Engineer: The target is a bacterial polymerase beta nucleotidyltransferase domain-containing protein: MILRDKDKQVLTLLFSSINSPIEVIAYGSRVNNTAHEGSDLDLVIRTKNHEPISLSIYSNLVEKIRQSNIPFLVELRDWNTLPTSFHKQIEKNCTIIYSNIN

The starting binder is a nanobody: QVQLQESGGGLVQPGGSLRLSCAASGFDFEYYQMSWVRQAPGEGREWVSYITLLYGMKYYARSVKGRFTIARDNVKNTLYLLMDSLKSDDTAVYYCARGGGSNAPGWRTRHWGQGTQVTVSS

Backbone model:
């Protein structure tokens, strides 16, 4: 996966502030070896309770990423808002970058 | 293939209003964040606004906040930019782009429209 360690550390810190059970999955060009350092980072959040993340959590993540020094676009999706075909596409080649689920 | 086509630009007096539209096809529009970007003559591209996928949250550059409104219609696969209180500094080619966020120039996305010219002249 093409991702600078300092950008991963920023993202991990942001996600660790979420108290509810989640995992964050990277997919797309940064995982399938078609990316460069400026490519978008495609992320999807998956909750244990099968509900989308709340507005308060989502808005905080978006604001914190926007204020960060990450030099590329971070596209943040929610697993539970995507259709089954999108799930299958993600599952073909993906990497969990954060999990607080046992 | 991804296609984005902007329209609704034109010549307008200062203080005037315009509504830009962006027709999207070739992808599942409702599952992507969308943005507006502009380029004034002789300048680089400037992020204007984006709308998030989840909850439809709207973000604006400081230079347009309070005057512009981004909106999307997932039934029509169309992105909008409602521009009010236009100033001469708003003169630019306006581009619709797939993807959102202002934390980095969204200009590295590969999916842009051809642009629509907005000219504000006194």

Where do they meet?

Analyst: With residues numbered sequentially along each chain, the binder's CDR1 lies against target strand residues E75 and R77 and reaches L82, P83 and F86. CDR2 covers the target's helical L55, Y58, S59 and V62, while CDR3 reaches its loop at F72. All structures and effects on binding here are computed predictions, not measurements.

Engineer: What does W107L do in CDR3?

Analyst: The modelled interface deteriorates sharply. Binder W107 has no steady target contact, yet with leucine there the nanobody cannot be placed reliably. The contacts do not explain this.

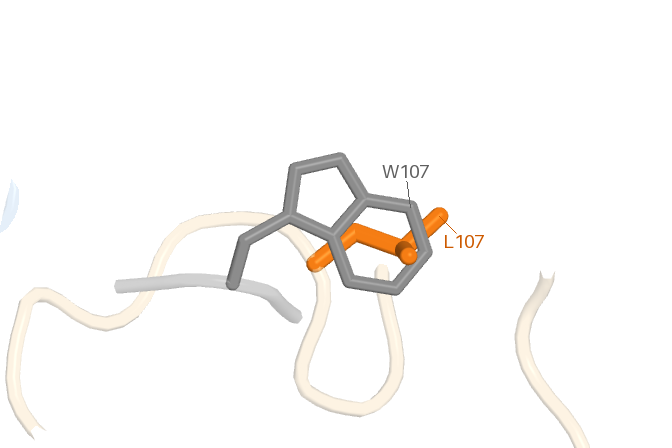
W107L, with no target residue near enough to draw; close-ups show old side chains in gray, new ones in orange and target residues in blue. In every panel, a dashed line is a polar contact in that particular model; only those that persist from model to model count as bonds in the text.

Engineer: And Y31V together with N103D?

Analyst: That pair is far inferior by the score. Binder Y31 makes a backbone hydrogen bond to target R77 and rests against L82, P83 and F86. Binder N103 touches target I65 and hydrogen-bonds to the F72 backbone. The variant has no dependable pose, and either the lost ring or the added charge could be responsible.

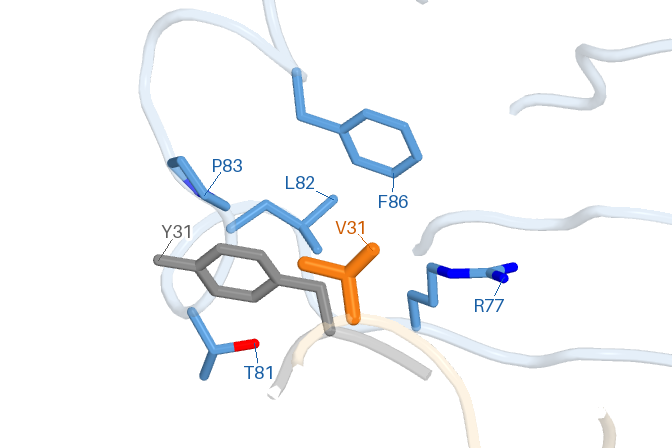
Y31V beside target R77, L82, P83 and F86.

Engineer: How does G99I fare in CDR3?

Analyst: The modelled interface deteriorates greatly. The glycine only grazes target L73 and E75, and isoleucine leaves the pose uncertain. There may be too little room for a branched side chain.

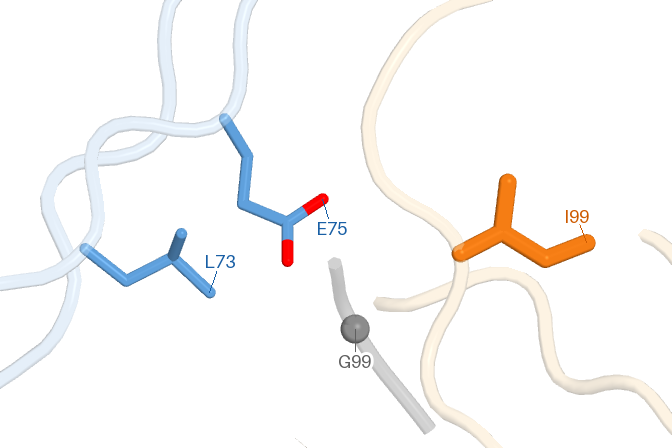
G99I near target L73 and E75.

Engineer: What about Q33E with L54V?

Analyst: By the score, it is far inferior. Binder Q33 hydrogen-bonds to target Y58 and has a backbone hydrogen bond with E75, while binder L54 leans on target I53 and Y58. No convincing pose remains. Glutamate might repel E75, or valine might fall short of its partners; this step cannot separate the two.

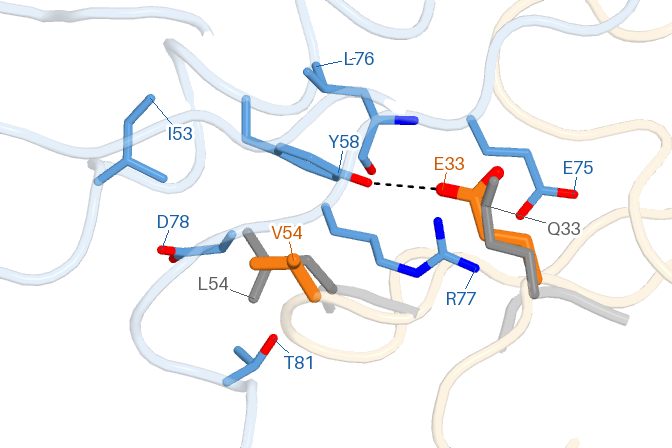
Q33E and L54V with target residues including I53, Y58 and E75.

Engineer: What happens with Q33T and M57L?

Analyst: The modelled interface improves greatly, and this becomes the working design. Binder T33 keeps the backbone hydrogen bond to target E75 and adds another bond to it, giving up the one to Y58. Binder L57 keeps methionine's contacts with target L55, Y58 and S59, but not V62. Binder N103 also loses its bond to target F72. A short hydroxyl side chain plausibly suits the E75 carboxylate, though neither replacement can be credited alone.

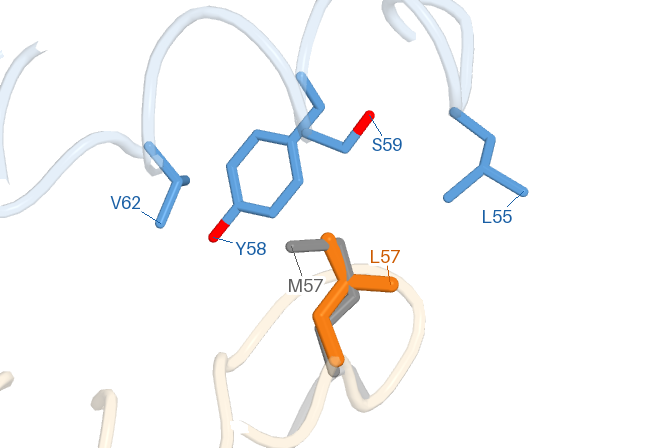
M57L against target L55, Y58, S59 and V62.

Engineer: From there, what does R98L do?

Analyst: It is inferior by the score. At the base of CDR3, arginine brushes target L73, and leucine brushes both L73 and D40. Such faint contacts explain little, although losing a positive charge near acidic D40 may matter.

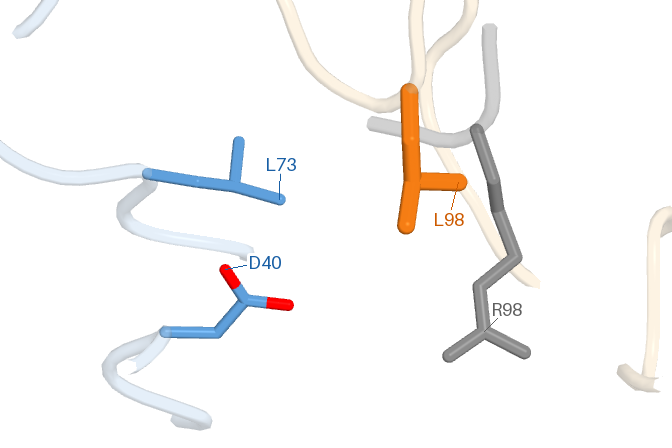
R98L near target D40 and L73.

Engineer: And Y32D combined with L57Y?

Analyst: The modelled interface deteriorates severely. Binder Y32 lies against target R77, and binder L57 against target L55, Y58 and S59, but the variant cannot be placed with confidence. Losing the ring at 32 or crowding the helix from 57 could each contribute.

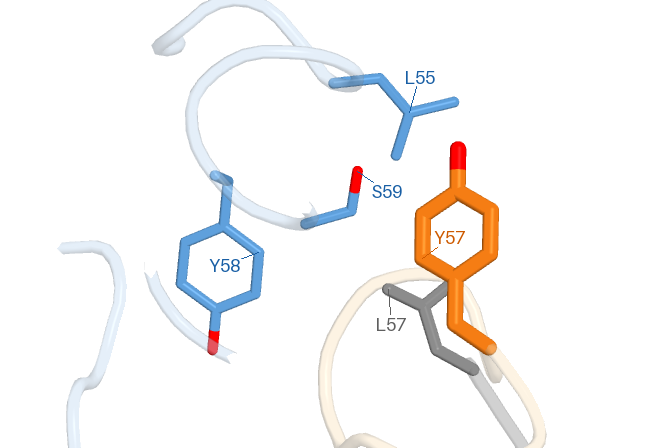
L57Y beside target L55, Y58 and S59.

Engineer: How does T33K compare?

Analyst: It is far inferior by the score. Threonine's hydrogen bonds to target E75 give way to an unresolved pose. Lysine might seem a natural partner for glutamate, but it is probably too long for this space.

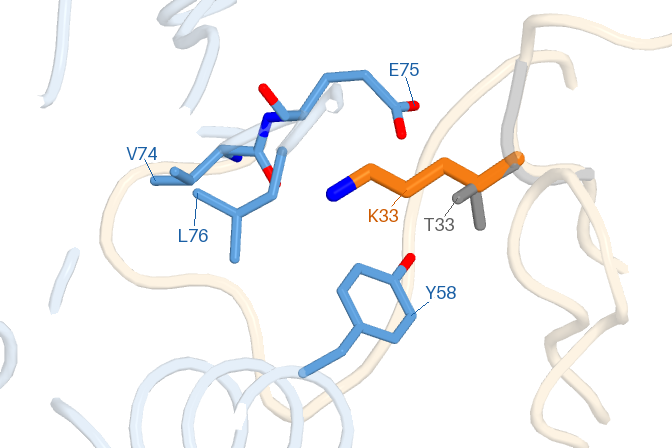
T33K laid onto the earlier design's pose, with target Y58, V74, E75 and L76.

Engineer: What comes of T109Y in CDR3?

Analyst: The modelled interface improves, and the replacement joins the working design. Neither residue touches the target steadily, so the effect may be indirect. Binder Y59 moves from target V62 to pack against and hydrogen-bond with E63, and binder S102 gains a hydrogen bond to the backbone of target I70.

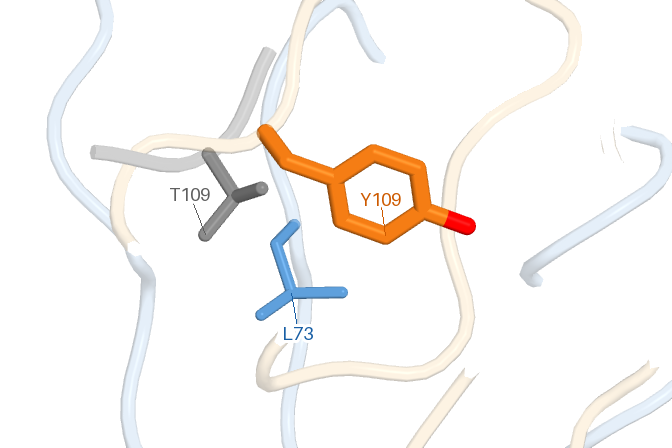
T109Y near target L73.

Engineer: And S102T, in the same loop?

Analyst: The score is about level, so the working design keeps serine. Threonine loses the bond to target I70 and only skims R66, I70 and F72. Binder Y59 trades target E63 for V62 and R66, among other packing changes. Gains may offset losses, or those hydrogen bonds may count for little.

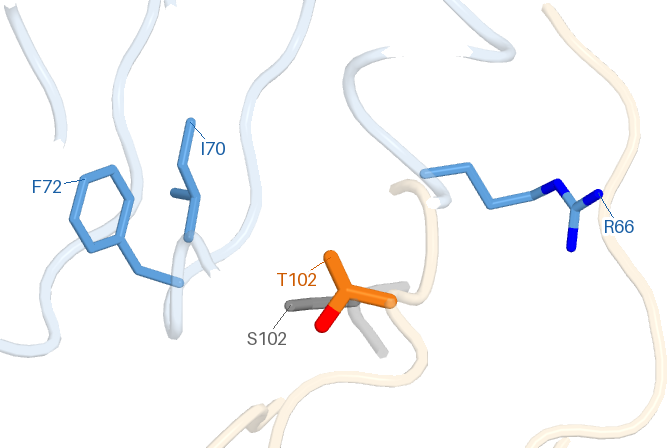
S102T with target R66, I70 and F72.

Engineer: What does G99T do?

Analyst: The modelled interface deteriorates. Where glycine scarcely met the target, threonine hydrogen-bonds to its D40 and presses on L73. However, the pose shifts, and binder W47, Y50 and L53 lose their packing with target R66, V62 and E75, respectively. The new contacts, here and elsewhere, apparently do not repay that displacement.

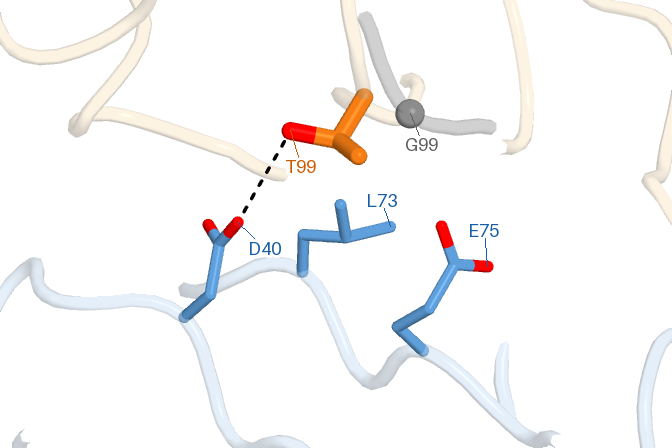
G99T beside target D40, L73 and E75.

Engineer: What about Y32D alone?

Analyst: By the score, it is far inferior. In the working design this CDR1 tyrosine only lightly touches target E75 and R77, yet aspartate leaves no reliable pose. A negative charge near E75 is a plausible cause. This replacement could also account for the earlier result with L57Y, so tyrosine at 57 remains unjudged.

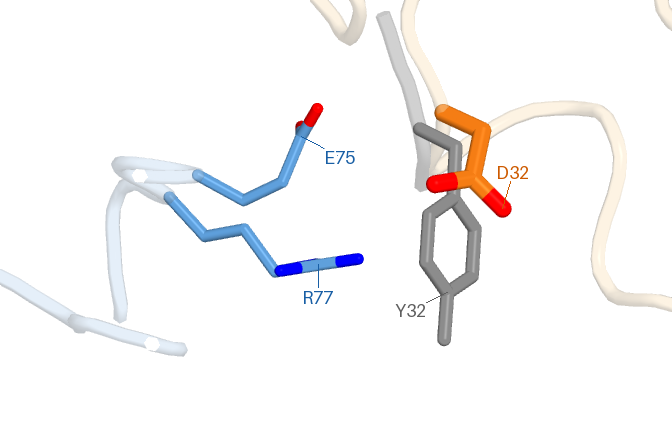
Y32D near target E75 and R77.

Engineer: And Y32S with T33S?

Analyst: The modelled interface holds about steady, and the pair is not kept. Binder S32 grazes target E75 and R77 as tyrosine did, and binder S33 preserves threonine's hydrogen bonds to E75, though some contacts elsewhere rearrange. The ring at 32 thus seems dispensable, which points to charge as aspartate's problem.

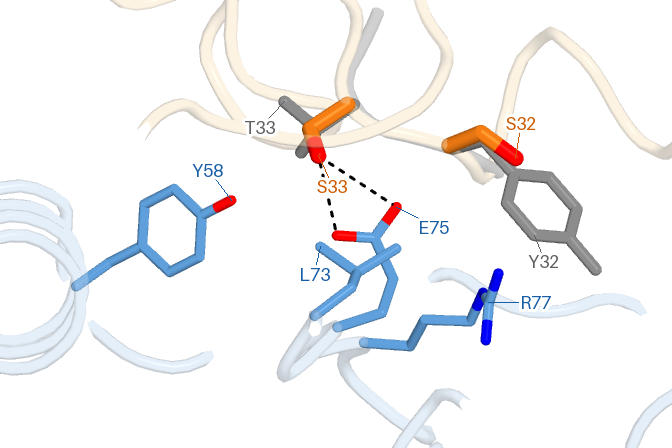
Y32S and T33S with target Y58, L73, E75 and R77.

Engineer: What does W107L do in the present working design?

Analyst: It is superior by the score and is carried forward. Binder W107 now lies against target P71, F72 and L73, and leucine retains F72 and L73. Binder T52 and Y59 gain packing on the target helix, while the hydrogen bonds to target E63 and I70 disappear. A smaller hydrophobic side chain may let the binder settle better. The same replacement fares very badly in the starting design, so its effect depends on the surrounding sequence.

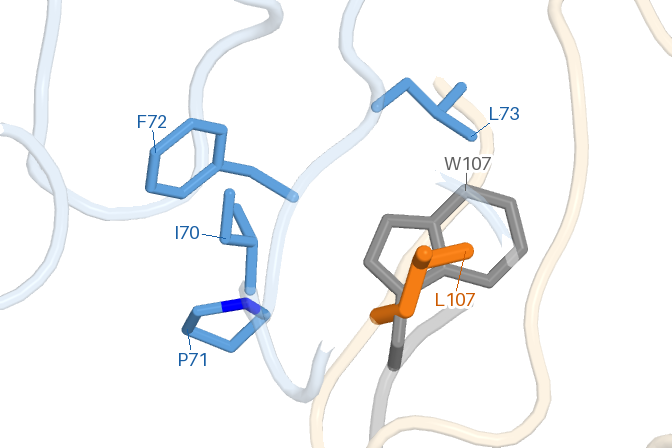
W107L beside target I70, P71, F72 and L73.

Engineer: How does T33S fare by itself?

Analyst: The score is essentially unchanged, and threonine stays. Serine makes the same hydrogen bonds to target E75, suggesting that the hydroxyl matters more than threonine's methyl group.

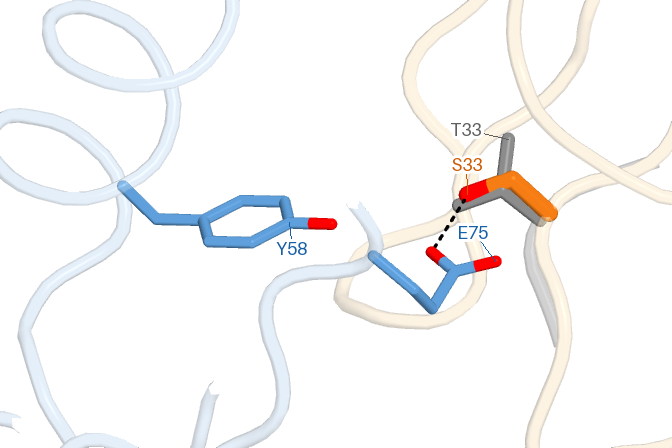
T33S with target Y58 and E75.

Engineer: And G99I in this background?

Analyst: The modelled interface deteriorates sharply. Glycine again sits just within reach of target L73 and E75, and isoleucine yields no trustworthy pose. Together with the threonine result, this suggests that the position needs glycine's small size or backbone flexibility.

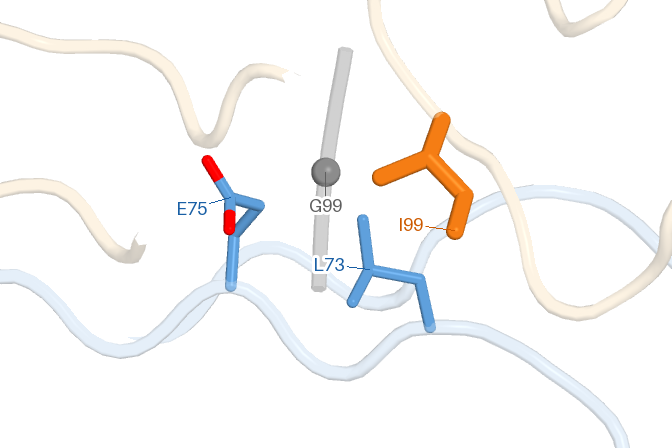
G99I alongside target L73 and E75.

Engineer: Which design comes out best overall?

Analyst: The one carrying Q33T, M57L, W107L and T109Y, which has a confidently predicted interface and is far superior to the start by the score: QVQLQESGGGLVQPGGSLRLSCAASGFDFEYYTMSWVRQAPGEGREWVSYITLLYGLKYYARSVKGRFTIARDNVKNTLYLLMDSLKSDDTAVYYCARGGGSNAPGLRYRHWGQGTQVTVSS

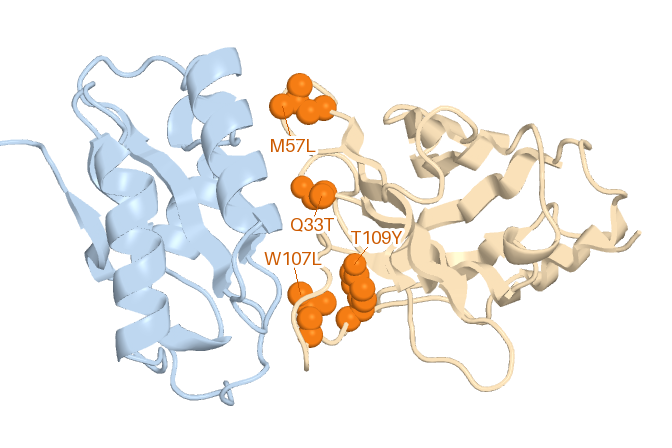
The whole final complex, with the target pale blue, the binder pale orange and side chains that differ from the start as orange spheres.

Engineer: So what does this target want from a binder?

Analyst: In CDR1, the predictions favor a short hydroxyl side chain, threonine or serine, at 33 to hydrogen-bond with target E75. Nearby, binder Y31 lays its ring against target L82, P83 and F86 and makes a backbone bond to R77.

The target's helical face, from L55 to R66, is covered by aromatic and aliphatic groups from binder W47, Y50, T52, L54, Y55, L57 and Y59. Binder Y55 also hydrogen-bonds to the backbone of target I53 and L55. These roles rest on modelled contacts, since no step changes any of those binder residues alone.

In CDR3, the predictions favor arginine over leucine at 98, glycine at 99, and tyrosine at 109, which ends up against target L73. Leucine at 107 suits target F72 and L73 once the other replacements are present. The predictions disfavor aspartate at binder position 32, lysine at 33 and branched side chains at 99, even one that adds a hydrogen bond.